The starting design is a nanobody modelled against an XRE family transcriptional regulator from Hymenobacter, whose sequence here may be a single domain.

Target: MAAPHSSTFLLELARRLKAVREARGQTLQEVYDETGIHVARLETGRRSVALRTVALLCRYYQVELGQLVAGLEQLLLEQQSQP

Starting nanobody: DVQLQASGGGSVQAGGSLRLSCVASQNISSFRWMGWYRQVPGSQRERVALIISEALFYAGSVEGRFTISRDNAKNSIYLQMNNLKPEDSAVYYCRAASDSDYWGQGTQVTVSS

Predicted structure:
Amino acid sequence: MAAPHSSTFLLELARRLKAVREARGQTLQEVYDETGIHVARLETGRRSVALRTVALLCRYYQVELGQLVAGLEQLLLEQQSQP
Amino acid sequence: DVQLQASGGGSVQAGGSLRLSCVASQNISSFRWMGWYRQVPGSQRERVALIISEALFYAGSVEGRFTISRDNAKNSIYLQMNNLKPEDSAVYYCRAASDSDYWGQGTQVTVSS
Repeated sequence: MAAPHSSTFLLELARRLKAVREARGQTLQEVYDETGIHVARLETGRRSVALRTVALLCRYYQVELGQLVAGLEQLLLEQQSQP
Repeated sequence: DVQLQASGGGSVQAGGSLRLSCVASQNISSFRWMGWYRQVPGSQRERVALIISEALFYAGSVEGRFTISRDNAKNSIYLQMNNLKPEDSAVYYCRAASDSDYWGQGTQVTVSS
């Protein structure tokens, strides 16, 4: 069950991180073993993640941080606009 | 179930361009992500480009030369390949992920010097 403070922004970021890991054919355990980052928790989208942590994952996954986060800020506006 | 049809391969001289297409049998907005991979005989498939929502990712060897794009109305993704080099010669595969992982049939790209 999603936490009360989950956001569309965090859910989409988590989805993209999961997709990159899947496209690389890597398991959650493999990424944790190699980076020390609990990506399973990040991939739930239920809590904030430090930008530095996302950047470290991007370096590890060999993807551009700017592309990973492209357009995410618009989801904050949509969240704020919801009745 | 889900079917992916890749096309657009062919032979071209170095420096040339090709555009690959991948048509899905279902609405592509339902996939978590799609992408292009390539394989030369004797090697593992190499990730070339990914599209995840609005995010686009490329292998370093093709960045600046290849562009992945999506047309939801045609249930298709594309790979525009410019400034082709002989090392780009490979069978190219499209891939899509939802609850399951799907691969299209390959399309051969051959770049001659």

Residues are numbered sequentially along each chain, without an antibody numbering scheme. The nanobody sits on a mostly helical surface. In its CDR1, Arg32 forms a salt bridge with target Glu22 and a backbone hydrogen bond to Arg15, while Trp33 covers target Ala19 and Ala23 and hydrogen-bonds to Glu22. Its CDR2 runs from Leu50, against target Ala23, to Phe57, which rests among target Val20, Val63, Gln67 and Leu68.

All structures and effects here are computed, and every verdict comes from a model's assessment of the interface rather than from an experiment. Each mutant is built on the working design, the best so far, and compared with it. Swaps are always in the nanobody.

## Mutant 1: positions 54 and 57

Problem: What happens on swapping glutamate 54 to tryptophan and phenylalanine 57 to tyrosine?

Solution: The mutant is predicted to bind far more weakly and is dropped. Glu54 only grazes target Arg16, Ala70 and Gly71, whereas Phe57 fills a largely nonpolar patch. The mutant cannot be placed with confidence. Tryptophan's bulk or tyrosine's hydroxyl may fit poorly, but the pair cannot tell us which.

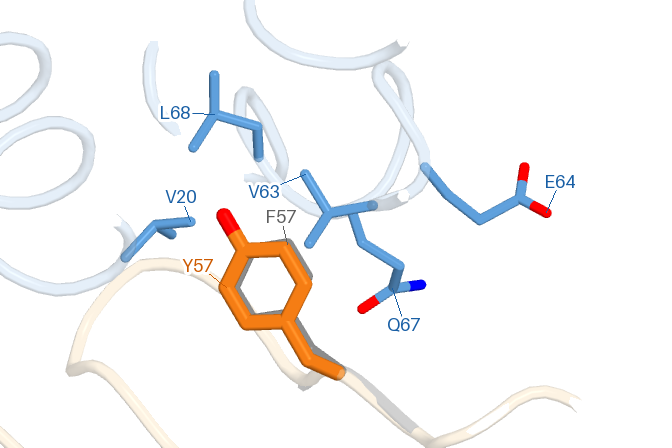
Phenylalanine 57 to tyrosine, laid onto the earlier pose near target Val20, Val63, Gln67 and Leu68, with the old side chain gray, the new one orange and target residues blue. Each close-up shows one of several predicted models, with close polar atoms joined by dashes; a bond that most other predictions lack is treated as absent in the text.

## Mutant 2: positions 53 and 57

Problem: How does serine 53 to lysine fare alongside phenylalanine 57 to tyrosine?

Solution: These swaps are predicted to diminish binding sharply. Ser53 hydrogen-bonds to target Glu12, and although lysine could pair with that acid, it also brings positive charge toward target Arg15 and Arg16. No reliable pose emerges. Tyr57 appears in both losses, which makes it suspect without isolating it.

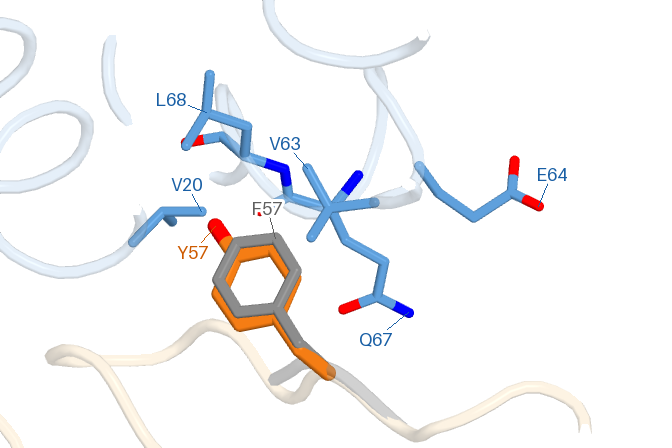
Phenylalanine 57 to tyrosine beside target Val20, Val63, Gln67 and Leu68.

## Mutant 3: positions 29 and 56

Problem: What follows from serine 29 to aspartate with leucine 56 to isoleucine?

Solution: The pair is predicted to boost binding and becomes the working design. Position 29 has no lasting target contact before or after, and Ile56 keeps the backbone hydrogen bond that Leu56 makes to target Gln67. Nearby, nanobody Arg32 now leans against target Lys18. Added negative charge may suit this arginine-rich target helix, though neither swap can claim the credit.

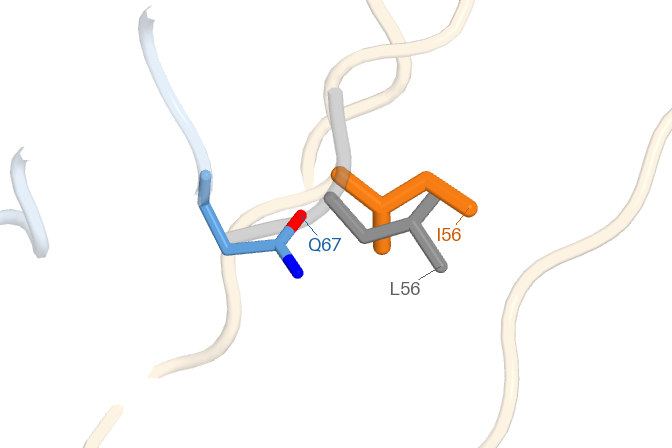
Leucine 56 to isoleucine next to target Gln67.

## Mutant 4: positions 52 and 95

Problem: What about isoleucine 52 to leucine with arginine 95 to asparagine?

Solution: Predicted binding is much weaker. Ile52 lies against target Arg16 and Ala19, while Arg95 in CDR3 brushes target Glu22 and Ala23. The mutant has no dependable placement. Leucine's different branching could spoil a close fit, or losing a positive charge near Glu22 could matter.

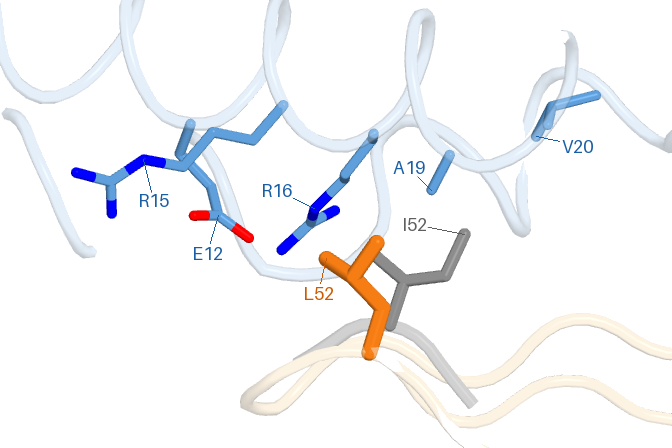
Isoleucine 52 to leucine near target Arg16, Ala19 and Val20.

## Mutant 5: positions 54 and 55

Problem: How does the design respond to glutamate 54 to tyrosine and alanine 55 to aspartate?

Solution: It is predicted to bind far more weakly. Ala55 sits against target Arg16, so aspartate might seem a natural partner, yet the model finds no convincing complex. That spot may be too tight for a larger, charged group, although the ring replacing Glu54 could equally be responsible.

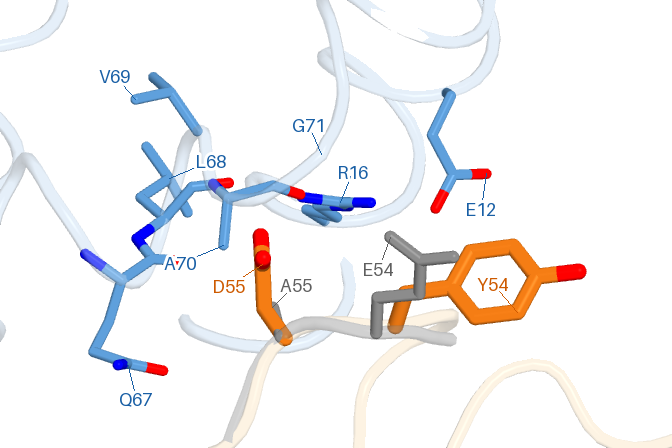
Glutamate 54 to tyrosine and alanine 55 to aspartate, overlaid on the earlier pose by target Arg16, Gln67 and Ala70.

## Mutant 6: positions 53 and 55

Problem: What do serine 53 to aspartate and alanine 55 to leucine do together?

Solution: They are predicted to diminish binding greatly. In the working design, Ser53 hydrogen-bonds to both target Glu12 and Arg15. Aspartate could attract the arginine but would repel the glutamate, and leucine needs more room beside target Arg16 than alanine does. With no trustworthy pose, both explanations remain inferences.

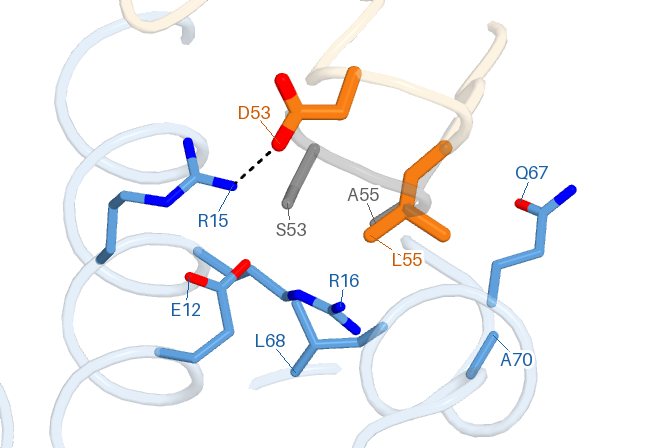
Serine 53 to aspartate and alanine 55 to leucine near target Glu12, Arg15 and Arg16.

## Mutant 7: positions 50 and 53

Problem: What is the effect of leucine 50 to phenylalanine with serine 53 to threonine?

Solution: Much weaker binding is predicted, and the pose becomes uncertain. Leu50 meets target Ala23, where a rigid ring might hold the surfaces apart. Threonine keeps serine's hydroxyl but adds a methyl group that could disturb the bonds to target Glu12 and Arg15.

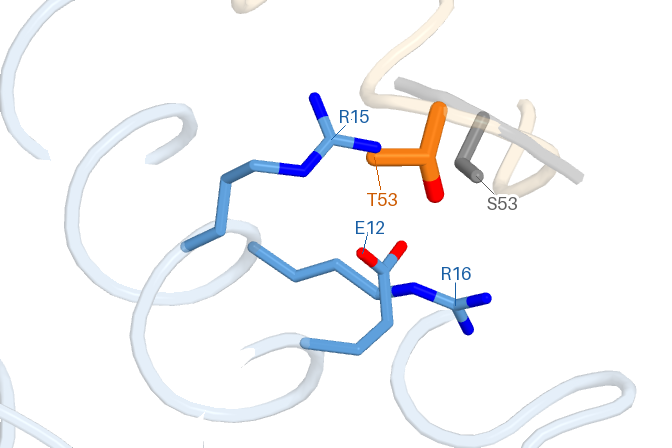
Serine 53 to threonine, laid onto the earlier pose beside target Glu12, Arg15 and Arg16.

## Mutant 8: position 55

Problem: What does alanine 55 to leucine do by itself?

Solution: This single swap is predicted to diminish binding severely. Alanine's methyl group touches target Arg16, and with leucine the nanobody no longer docks convincingly. The position probably needs a small side chain, which also fits the aspartate result. Leu55 alone would be enough to account for mutant 6.

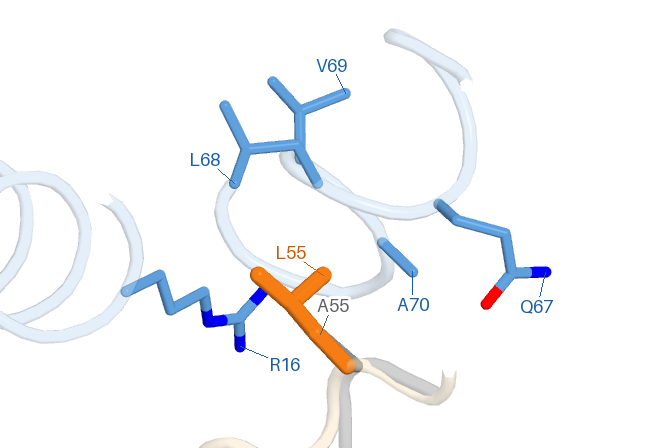
Alanine 55 to leucine, overlaid on the earlier pose near target Arg16, Gln67 and Leu68.

## Mutant 9: position 54

Problem: And glutamate 54 to histidine on its own?

Solution: The mutant is predicted to bind far more weakly and has no reliable pose. Glu54's faint contacts with target Arg16, Ala70 and Gly71 do not explain so large a loss. Its negative charge may complement Arg16, or it may support the loop's shape.

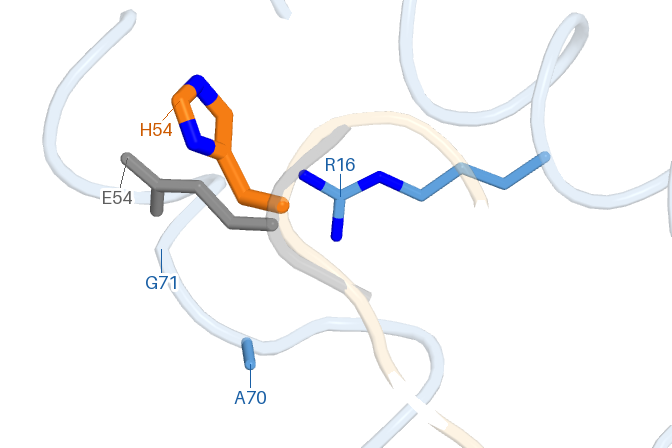
Glutamate 54 to histidine near target Arg16, Ala70 and Gly71.

## Mutant 10: positions 31 and 57

Problem: What comes of phenylalanine 31 to tyrosine with phenylalanine 57 to valine?

Solution: A steep fall in binding is predicted, with no credible complex. Phe31 only skims target Arg15, while Phe57 engages the patch around target Val63 and Leu68. Valine may be too short to fill it, though the new hydroxyl at position 31 cannot be excluded as the cause.

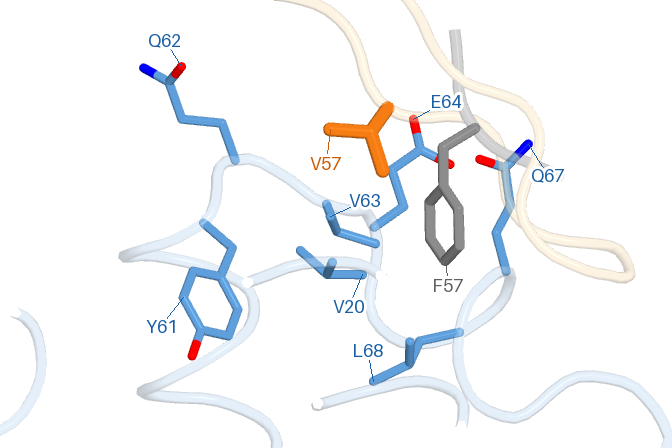
Phenylalanine 57 to valine among target Val20, Val63, Gln67 and Leu68.

## Mutant 11: positions 56 and 95

Problem: How do isoleucine 56 to valine and arginine 95 to leucine fare?

Solution: Together they are predicted to diminish binding greatly, leaving the placement unresolved. Ile56 bonds to target Gln67 through its backbone, which valine could also do. Suspicion therefore leans toward the loss of Arg95 near target Glu22, as in mutant 4, but that swap is not tested alone.

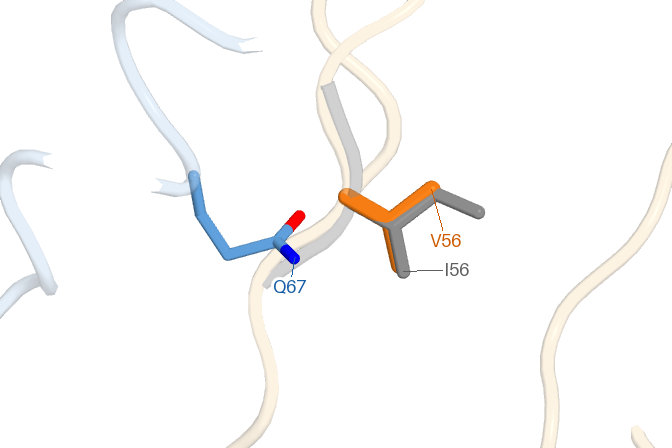
Isoleucine 56 to valine, laid onto the earlier pose by target Gln67.

## Mutant 12: positions 53 and 54

Problem: What happens with serine 53 to glutamine and glutamate 54 to phenylalanine?

Solution: This mutant is predicted to bind more weakly and is set aside. Phe54 nestles against target Arg16, Val20, Gln67 and Leu68, but Gln53 lacks serine's hydrogen bonds and the pose shifts. Nanobody Ser30, Ile52 and Phe57 gain contacts. Meanwhile, Arg32 loses its backbone bond to target Arg15, and Trp33 and Tyr37 lose their hold on target Ala23. The new packing apparently does not repay those losses.

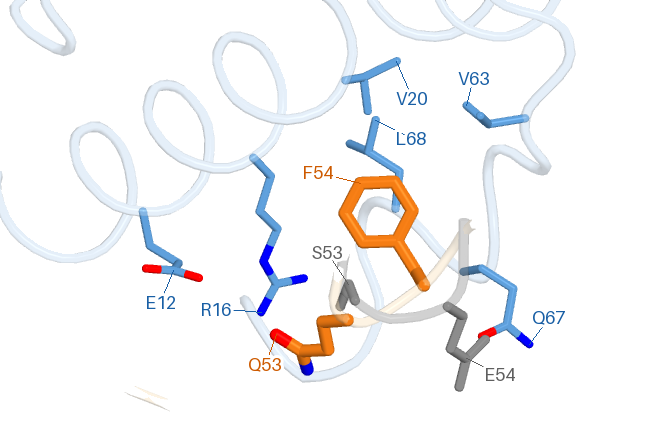
Serine 53 to glutamine and glutamate 54 to phenylalanine, with the old binder laid onto the new pose near target Glu12, Arg16, Val20 and Leu68.

## Mutant 13: positions 52 and 53

Problem: What results from isoleucine 52 to glycine plus serine 53 to glycine?

Solution: The model predicts far weaker binding and settles on no firm pose. The swaps remove both the side chain covering target Arg16 and Ala19 and the hydroxyl beside target Glu12 and Arg15. Adjacent glycines may also make CDR2 too flexible.

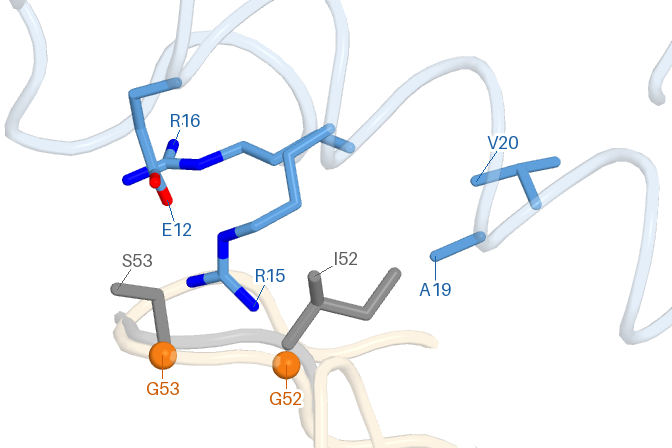
Isoleucine 52 and serine 53 to glycine, overlaid on the earlier pose by target Glu12, Arg15, Arg16 and Ala19.

## Mutant 14: position 57

Problem: What does phenylalanine 57 to isoleucine do alone?

Solution: It is predicted to boost binding greatly and joins the working design. Ile57 gives up target Val20 but keeps Val63, Gln67 and Leu68. Nanobody Arg47 gains a hydrogen bond to the backbone of target Gln62, while the nanobody's Tyr58 backbone and Glu63 both bond to target Gln67. In exchange, Arg32 stops packing against target Arg15 and Lys18, and Ser53 loses its bond to Arg15. Isoleucine probably lets this edge settle closer than a ring allows, while filling more space than valine.

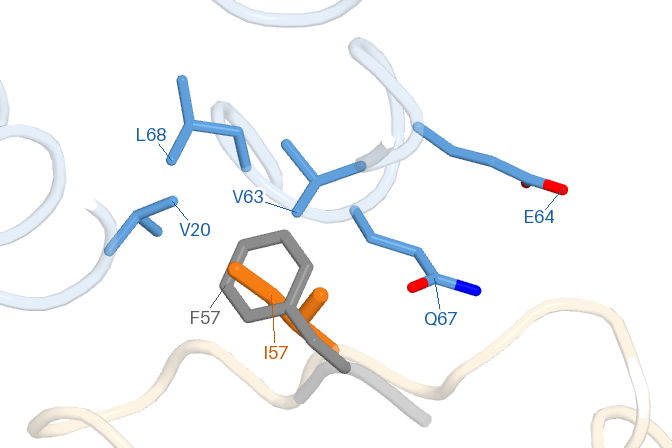
Phenylalanine 57 to isoleucine among target Val20, Val63, Gln67 and Leu68.

## Mutant 15: positions 33 and 56

Problem: What about tryptophan 33 to isoleucine with isoleucine 56 to leucine?

Solution: The mutant is predicted to bind much more weakly, with no secure docking. Ile56 by now only brushes target Gln67. Trp33 is the likelier cause, since isoleucine can neither match its broad cover of target Ala19, Glu22 and Ala23 nor hydrogen-bond to Glu22.

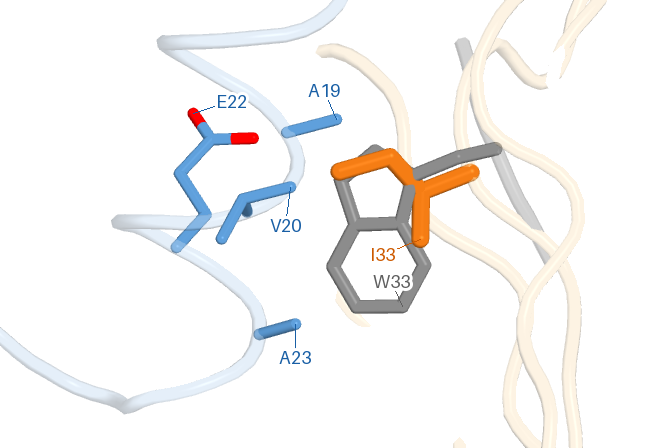
Tryptophan 33 to isoleucine, laid onto the earlier pose by target Ala19, Glu22 and Ala23.

## Mutant 16: positions 30 and 56

Problem: How does serine 30 to aspartate fare with isoleucine 56 to leucine?

Solution: This pair is predicted to bind more tightly and is kept. Position 30 makes no persistent target contact either way, and Leu56 grazes target Gln67 as Ile56 does, so contacts do not explain the gain. Longer-range attraction to the target's basic residues is possible. The tolerance of Leu56 here also points to the tryptophan swap in mutant 15.

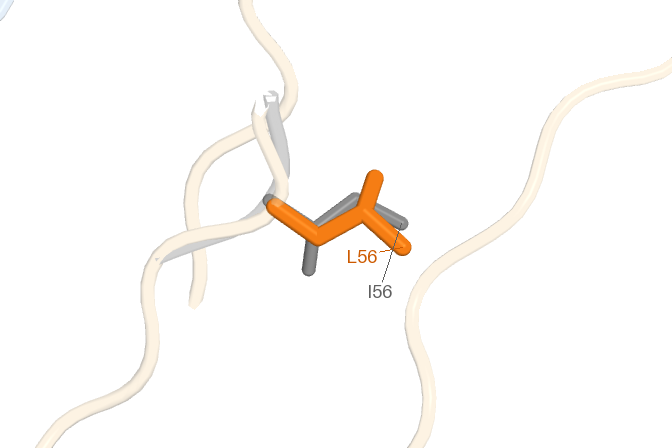
Isoleucine 56 to leucine, with no target residue close enough to be drawn.

## What the target wants

Mutant 16 is the best design overall, with a confidently modelled interface and far tighter predicted binding than the start. It carries serine 29 to aspartate, serine 30 to aspartate and phenylalanine 57 to isoleucine, with position 56 back at leucine.

Final nanobody: DVQLQASGGGSVQAGGSLRLSCVASQNIDDFRWMGWYRQVPGSQRERVALIISEALIYAGSVEGRFTISRDNAKNSIYLQMNNLKPEDSAVYYCRAASDSDYWGQGTQVTVSS

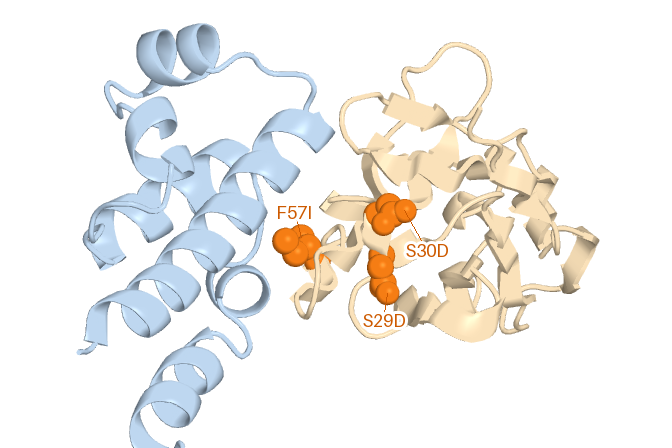
The whole final complex, with the target pale blue, the nanobody pale orange and side chains that differ from the start as orange spheres.

The predictions favor a medium, branched, nonpolar side chain at nanobody position 57, where isoleucine meets target Val63, Gln67 and Leu68 and neighboring residues supply hydrogen bonds. They favor keeping Arg32 and Trp33 at target Glu22, nonpolar Leu50 and Ile52 over target Ala23 and Ala19, and a small hydroxyl at position 53 for target Glu12. Tyr37 and Arg95 both bond to the backbone of target Ala23 in the final model. Most of these residues are changed only in pairs or not at all, so their individual worth is less certain.

Aspartates at positions 29 and 30 accompany predicted gains, though neither is isolated. The clearest things to avoid are added bulk at Ala55 and replacement of Glu54, since a single swap at either is predicted to diminish binding severely.